Researcher: An arginine sits in a loop at this site on our target, the TNase-like domain of Arabidopsis thaliana Ribonuclease TUDOR 1. The binder is an antibody Fv, numbered sequentially along each chain.

Target: RRIPAVVEYVLSGHRFKLYIPKITCSIAFSFSGVRCPGRGEPYSEEAISVMRRRIMQRDVEIEVETVDRTGTFLGSMWESRTNVATVLLEAGLAKMQTSFGADRIAEAHLLEQAERSAKNQKLKIWEN

Starting binder: VH: QVQLQESGPGLVKPSETLSLTCTVSGFSISVDMYHWVRQAPGKGLEWLGVITFLGVTQYNTPFTSRLTISVDTSKNQFSLKLSSVTAADTAVYYCARSEGDIITHWGQGTLVTVSS VL: EIVLTQSPDFQSVTPKEKVTITCRASQSLGSNVHWYQQKPDQSPKLLIKHASTLLSGIPSRFSGSGSGTDFTLTINSLEAEDAATYYCQQVKHLEFTFGQGTKLEIK

This is the structural model for those sequences.
Amino acid sequence: RRIPAVVEYVLSGHRFKLYIPKITCSIAFSFSGVRCPGRGEPYSEEAISVMRRRIMQRDVEIEVETVDRTGTFLGSMWESRTNVATVLLEAGLAKMQTSFGADRIAEAHLLEQAERSAKNQKLKIWEN
Amino acid sequence: QVQLQESGPGLVKPSETLSLTCTVSGFSISVDMYHWVRQAPGKGLEWLGVITFLGVTQYNTPFTSRLTISVDTSKNQFSLKLSSVTAADTAVYYCARSEGDIITHWGQGTLVTVSS
Amino acid sequence: EIVLTQSPDFQSVTPKEKVTITCRASQSLGSNVHWYQQKPDQSPKLLIKHASTLLSGIPSRFSGSGSGTDFTLTINSLEAEDAATYYCQQVKHLEFTFGQGTKLEIK
């Protein structure tokens, strides 16, 4: 169910290129229902830097929920048993998408809790 | 040169399972998406679903209870099973390959008739 | 579900004339529309990707335009070989959908 992977490249705070050793192929991967600021928006580069330091060239585990129209796999990622999206959400560097099916996201309550914490502390994206 | 070829029975009885295979040649099934699309005689195109080389699928909503798409990367094939067929499922069935959202290759199509 | 409605359903056209086919979406698609040509007993052939980008090898008399909900395929000077059925396709979301088709015939 969870698949071992290696992070080859951080494309954004929520988009990655992953190598899947079991099938010897690389995939495009993105968090389900969690988004970082886009290129040129405030905190975009900080989210990328945080992810690069946390997961670049490291072993991770992923759980794939679905695929989007471009062939990007959507799901969740863990590094050292930590749901990596919580790192971004707690820091105020990402938001959960209200238009996405939150009931399909692994550990949705944990992610919501992380986001709420950042909101209450008015961190980064939530500073206003 | 990439080619896709549909194969399977051209006649299926009502209530049985329609089963088709698409054989991909000239290219390995990896990194792309593979689709099934059908076209009833004299009608328009209907997208049925997609599978990736990791076996992740998405189906057109009306078909989710009857449709199974699978992939066998060792045979360079992907397949379609549609259960409980009726005359409404009579159509030309196409397999197709896309690069992202762009379908770049189509099979020639195979007519499947559902008839007693 | 995203519904695409093409207009017209059918058109009989004189060679050398300009032909315009429209595709209207039930919700905004940005530029996420493709256009296909299908001749009798053949597989569909991609003509235009992302509303306006012409595929390599497609004659320049074909062009596409539009964004949002209204899209247009134009054949600037119709050739006899262009007699076919034309489909728009939305690719904003999986479950892709197609328009109902526009059949062009030569007078």

How do they meet?

Modeller: All structures and outcomes here are computed predictions about the interface, not measurements. I label binder residues heavy or light; the rest are the target's. That arginine, R69, meets heavy D101 and light N32, V91, L94 and F96. Heavy CDR2 covers a largely hydrophobic patch around F73.

Researcher: Light K92, in CDR3, grazes R69. What does light K92P do to the complex's predicted strength?

Modeller: It weakens it greatly, leaving no reliable pose. Proline may distort the backbone beside light V91, which hydrogen-bonds to R69.

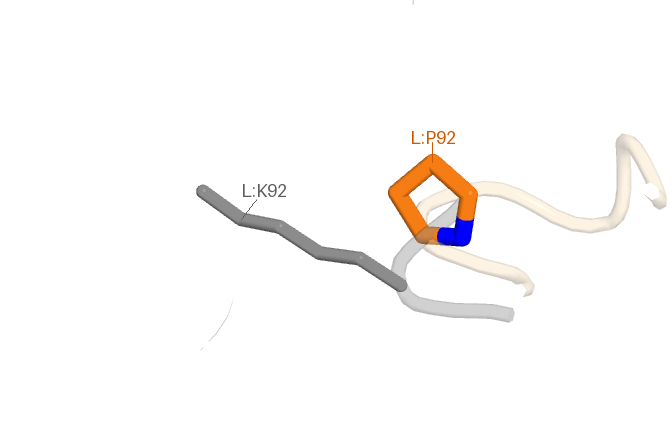
Light K92P, old binder overlaid on the new pose, with the old side chain gray, the new orange, and no target residue (otherwise blue) near enough to draw. Only one of the repeated predictions is pictured each time, with dashes for its possible hydrogen bonds; only those that persist from model to model count as bonds in the text.

Researcher: Light N32 hydrogen-bonds to R69; light E95 has no steady contact. Following light N32Y and E95P, how does binding compare?

Modeller: It is predicted to improve, making this variant the incumbent, our best so far. The tyrosine both hydrogen-bonds to R69 and packs against it, while the proline makes no lasting contact. Aromatic rings suit arginine's flat guanidinium group, though either change could be responsible.

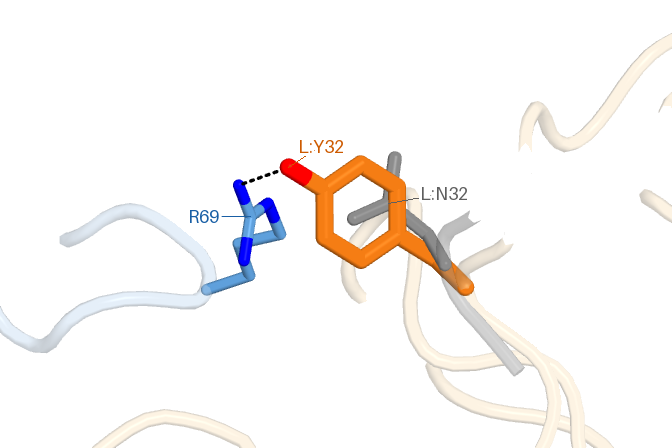
Light N32Y with target R69.

Researcher: Heavy V31, in CDR1, brushes S26. Is heavy V31T a gain or a loss?

Modeller: Seemingly a wash in the predictions, so the incumbent stays. The similarly sized threonine also just brushes S26.

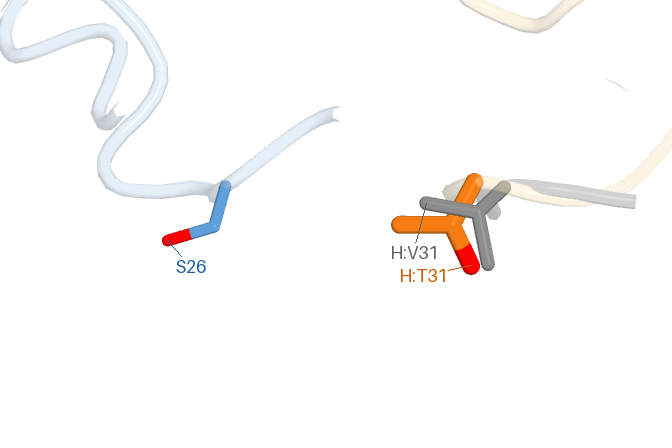
Heavy V31T with target S26.

Researcher: Heavy M33 rests on G71, and light V91 now only grazes R69. Should heavy M33Q with light V91E bind worse than the incumbent?

Modeller: Yes, it is predicted to be far worse, with no dependable pose. Polar groups may be costly to bury at either position.

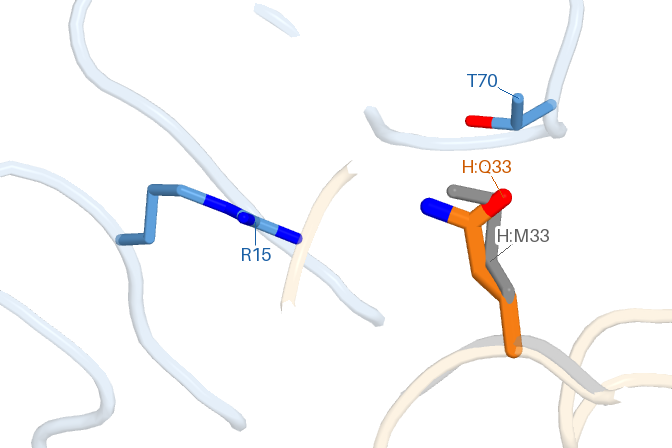
Heavy M33Q with target R15 and T70, old binder overlaid on the new pose.

Researcher: Heavy I102 lacks steady contact, and light K92 skims R69. Is binding gained or reduced with heavy I102E and light K92Y?

Modeller: Neither; modelled binding is about level, and both are dropped. The tyrosine still only skims R69. Heavy M33 gains contact with T70 while heavy D101 loses its backbone hydrogen bond to R69, perhaps an even trade.

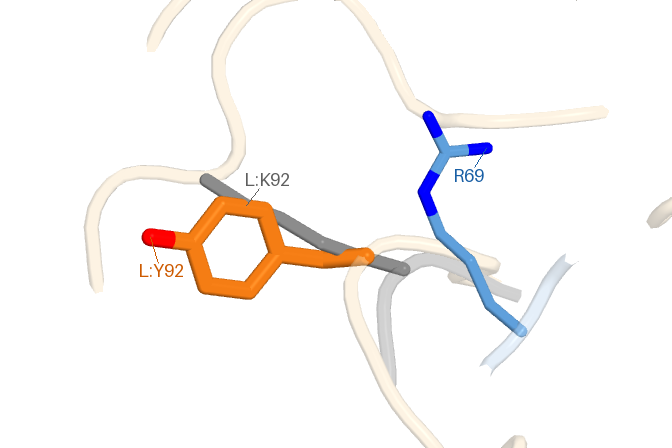
Light K92Y with target R69.

Researcher: What do heavy D32Y and I102E with light L55M and H93P do to the complex? None of the original residues steadily touches the target.

Modeller: Nothing notable in predicted strength, so the incumbent stands. The replacements make no steady contact either. Heavy S30, M33 and V56 pick up packing on C25, V67 and V64 respectively, without evident benefit.

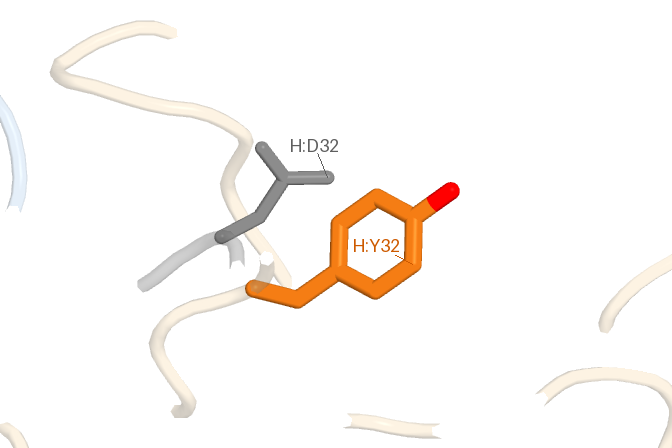
Heavy D32Y, with no target residue near enough to draw.

Researcher: Heavy L54 contacts I23 and F73, heavy V56 contacts T66, V67 and F73, and light V91 and K92 graze R69. Following heavy L54Y and V56M with light V91Q and K92W, how does binding compare?

Modeller: It is computed to be far worse, with no trustworthy pose. Every replacement is larger, so crowding is plausible, but I cannot single one out.

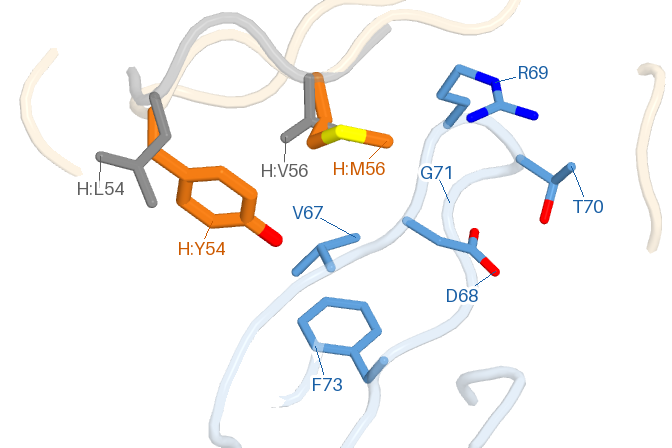
Heavy V56M and L54Y with target V67 through G71 and F73, old binder overlaid on the new pose.

Researcher: Heavy D101, in CDR3, forms a salt bridge and a backbone hydrogen bond with R69. Is heavy D101Q with light V91E a gain or a loss?

Modeller: A large predicted loss, and the pose is uncertain. Glutamine removes the charge facing R69, and a glutamate at light 91 apparently fails to compensate or does its own harm.

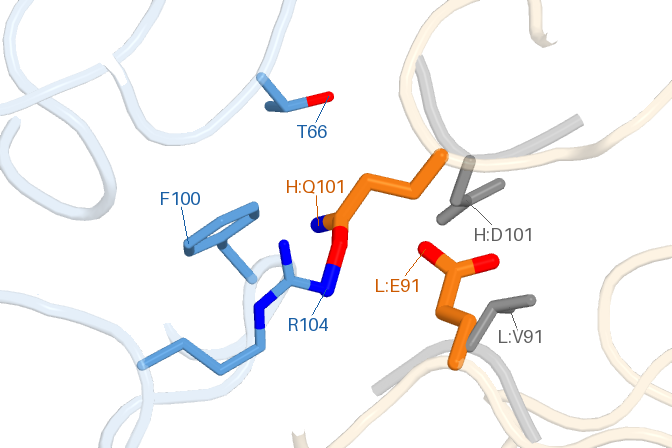
Heavy D101Q and light V91E with target T66, F100 and R104, old binder overlaid on the new pose.

Researcher: In heavy CDR1, V31 brushes the target's S26, while heavy S30, D32 and Y34 lack steady contacts. Should heavy S30I, V31G, D32Y and Y34H together bind worse?

Modeller: No, this variant is expected to bind better and becomes the incumbent. Heavy I30 packs against C25, heavy G31 grazes it, and heavy V56 reaches V64; heavy Y32 and H34 make no lasting contact. Wider hydrophobic coverage may help, but similar contacts appear in the earlier variant containing heavy D32Y without a gain, so they are an incomplete explanation.

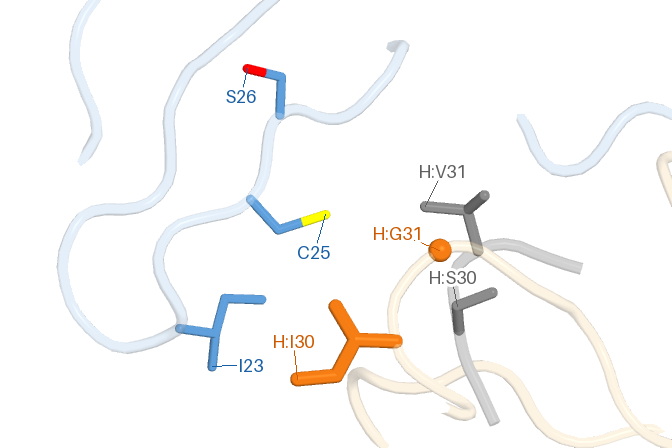
Heavy S30I and V31G with target I23, C25 and S26.

Researcher: Heavy D101 pairs with R69, and light L94 lies against V67, D68 and R69. Is binding gained or reduced with heavy D101S and light L94N?

Modeller: Sharply reduced, in the prediction. Serine hydrogen-bonds to R69's backbone but cannot form the salt bridge, and asparagine loses the leucine's contacts. Light F96 also releases R69, and heavy M33 leaves G71. Lost charge and lost packing could both contribute.

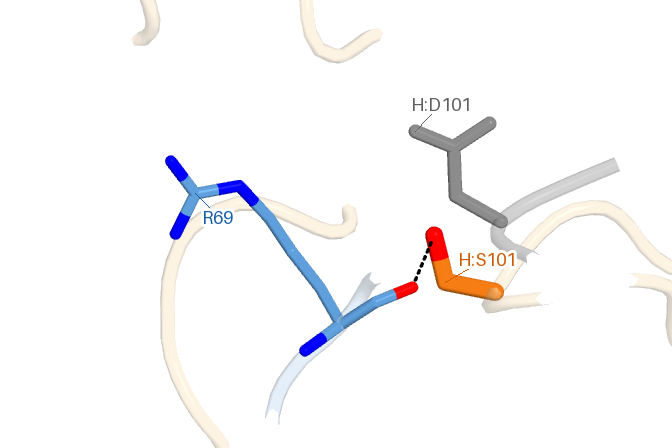
Heavy D101S with target R69.

Researcher: Light K92 still just skims R69. What does light K92Q do to the complex?

Modeller: It slightly strengthens predicted binding and joins the incumbent. Glutamine also only skims R69, so contacts do not explain this. Removing a positive charge near the arginine may help, although the earlier variant with tyrosine here shows no gain.

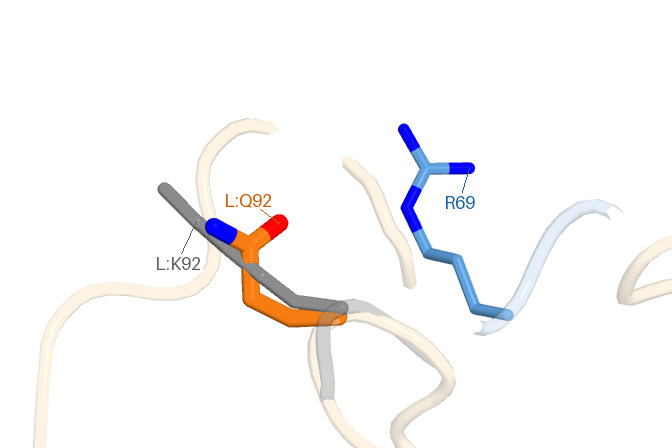
Light K92Q with target R69.

Researcher: Light L55 has no steady contact, and light Q92 grazes R69. Following light L55M and Q92Y, how does binding compare?

Modeller: It is modelled as comparable, so neither is kept. Contacts are unchanged, suggesting these peripheral positions tolerate both replacements.

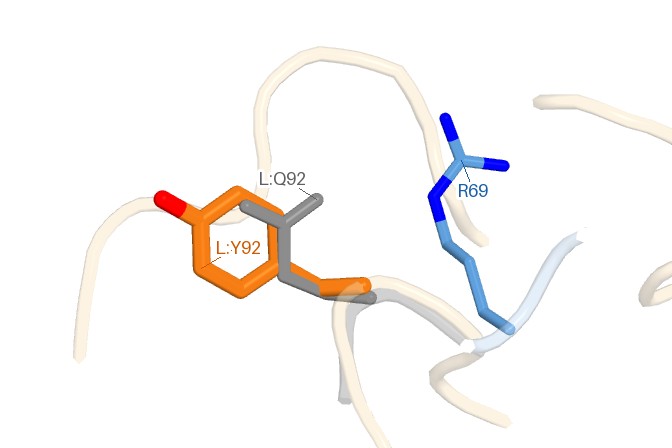
Light Q92Y with target R69.

Researcher: Heavy I30 contacts C25, heavy S98 has no steady partner, light Y32 holds R69, and light Q92 grazes it. Is heavy S30 restored by I30S, plus heavy S98G and light Y32D and Q92K, a gain or a loss?

Modeller: A large computed loss. Serine still contacts C25, glycine has no steady partner, and lysine grazes R69. Aspartate swaps the ring's contacts for a salt bridge to R69. Heavy L54 gains I23 and light V91 hydrogen-bonds to R69, but packing on G71 and V64 goes. The ring may be worth more than the added charge, though that change is not isolated.

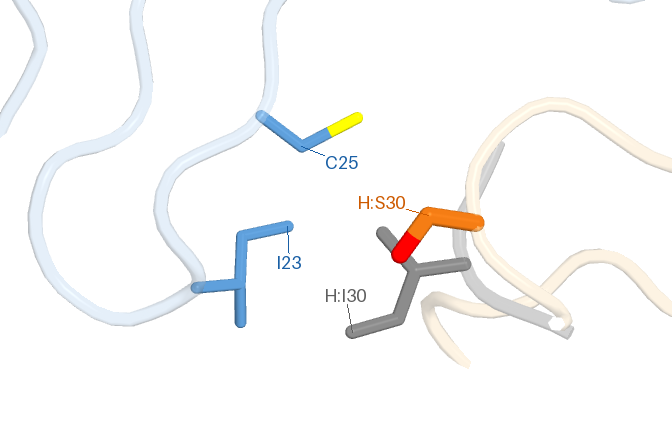
Heavy I30S with target I23 and C25.

Researcher: Heavy F53 covers I23, C25, I27 and F73; heavy V56 covers V64, T66, V67 and F73. Should heavy F53K with V56H bind worse?

Modeller: Yes, far worse by prediction, with no settled pose. Charged or polar side chains probably suit this hydrophobic patch poorly.

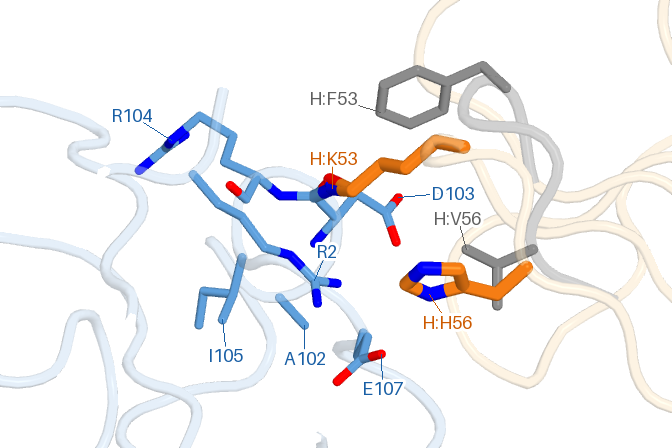
Heavy F53K and V56H with target R2, A102 through I105 and E107, old binder overlaid on the new pose.

Researcher: Heavy V56 sits on that patch, and heavy D101 bridges to R69. Is binding gained or reduced with heavy V56N and D101Q?

Modeller: Predicted binding is greatly reduced, and no reliable pose emerges. Losing either the nonpolar side chain or the charge could account for it.

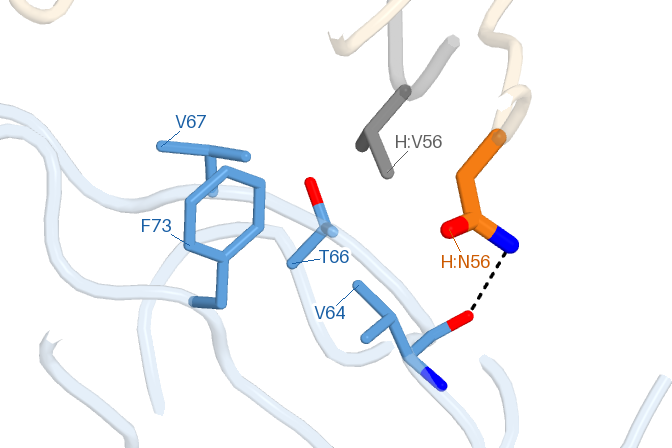
Heavy V56N with target V64, T66, V67 and F73.

Researcher: Heavy G31 brushes C25, heavy Q58 hydrogen-bonds to T66 and V67's backbone, light Y32 holds R69, and light Q92 skims it. What do heavy G31V and Q58H with light Y32D and Q92K do to the complex?

Modeller: They weaken modelled binding greatly. Histidine keeps the hydrogen bonds, and valine and lysine keep the glancing contacts. R69 again gains a salt bridge from light D32 and a hydrogen bond from light V91, while packing on V64 and D68 is lost. Both variants with these light changes fare badly; since lysine versus glutamine matters only slightly alone, I suspect the missing tyrosine.

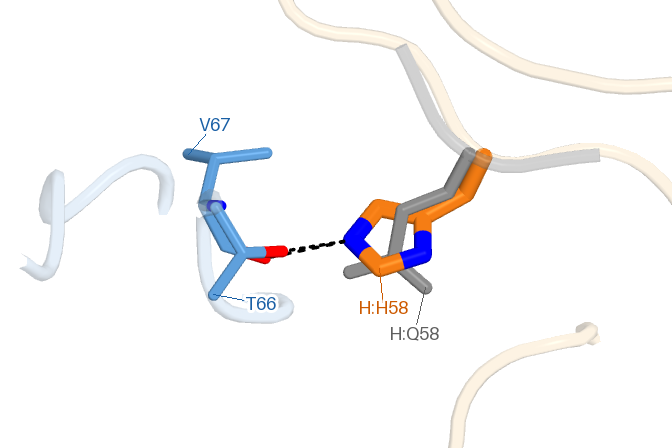
Heavy Q58H with target T66 and V67.

Researcher: Which design is best overall?

Modeller: The incumbent, carrying heavy S30I, V31G, D32Y and Y34H with light N32Y, K92Q and E95P. It is predicted to bind far better than the start, with a confidently modelled interface.

Final binder: VH: QVQLQESGPGLVKPSETLSLTCTVSGFSIIGYMHHWVRQAPGKGLEWLGVITFLGVTQYNTPFTSRLTISVDTSKNQFSLKLSSVTAADTAVYYCARSEGDIITHWGQGTLVTVSS VL: EIVLTQSPDFQSVTPKEKVTITCRASQSLGSYVHWYQQKPDQSPKLLIKHASTLLSGIPSRFSGSGSGTDFTLTINSLEAEDAATYYCQQVQHLPFTFGQGTKLEIK

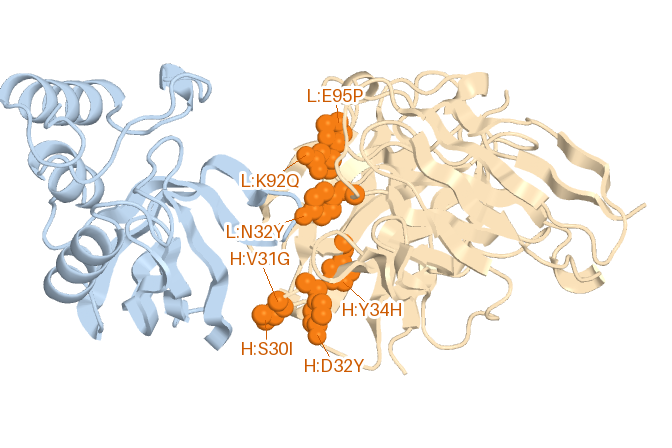
The final complex, target pale blue and binder pale orange, with side chains that differ from the start as orange spheres.

Researcher: What does this target want from a binder?

Modeller: The predictions favor surrounding R69 with an acid at heavy 101, a tyrosine at light 32, and hydrophobic side chains at light 94 and 96. They favor covering the F73 patch with heavy T52 and the nonpolar heavy F53, L54 and V56, flanked by heavy I30 on C25 and heavy M33 on V67 and G71. Heavy Q58 supplies hydrogen bonds to T66 and V67.

They disfavor proline at light 92, where glutamine does slightly better than lysine. Less certainly, because the changes come in groups, they argue against polar or bulkier replacements on the hydrophobic patch, polar residues at heavy 33 or light 91 and 94, neutralizing heavy D101, and trading the ring at light 32 for another acid.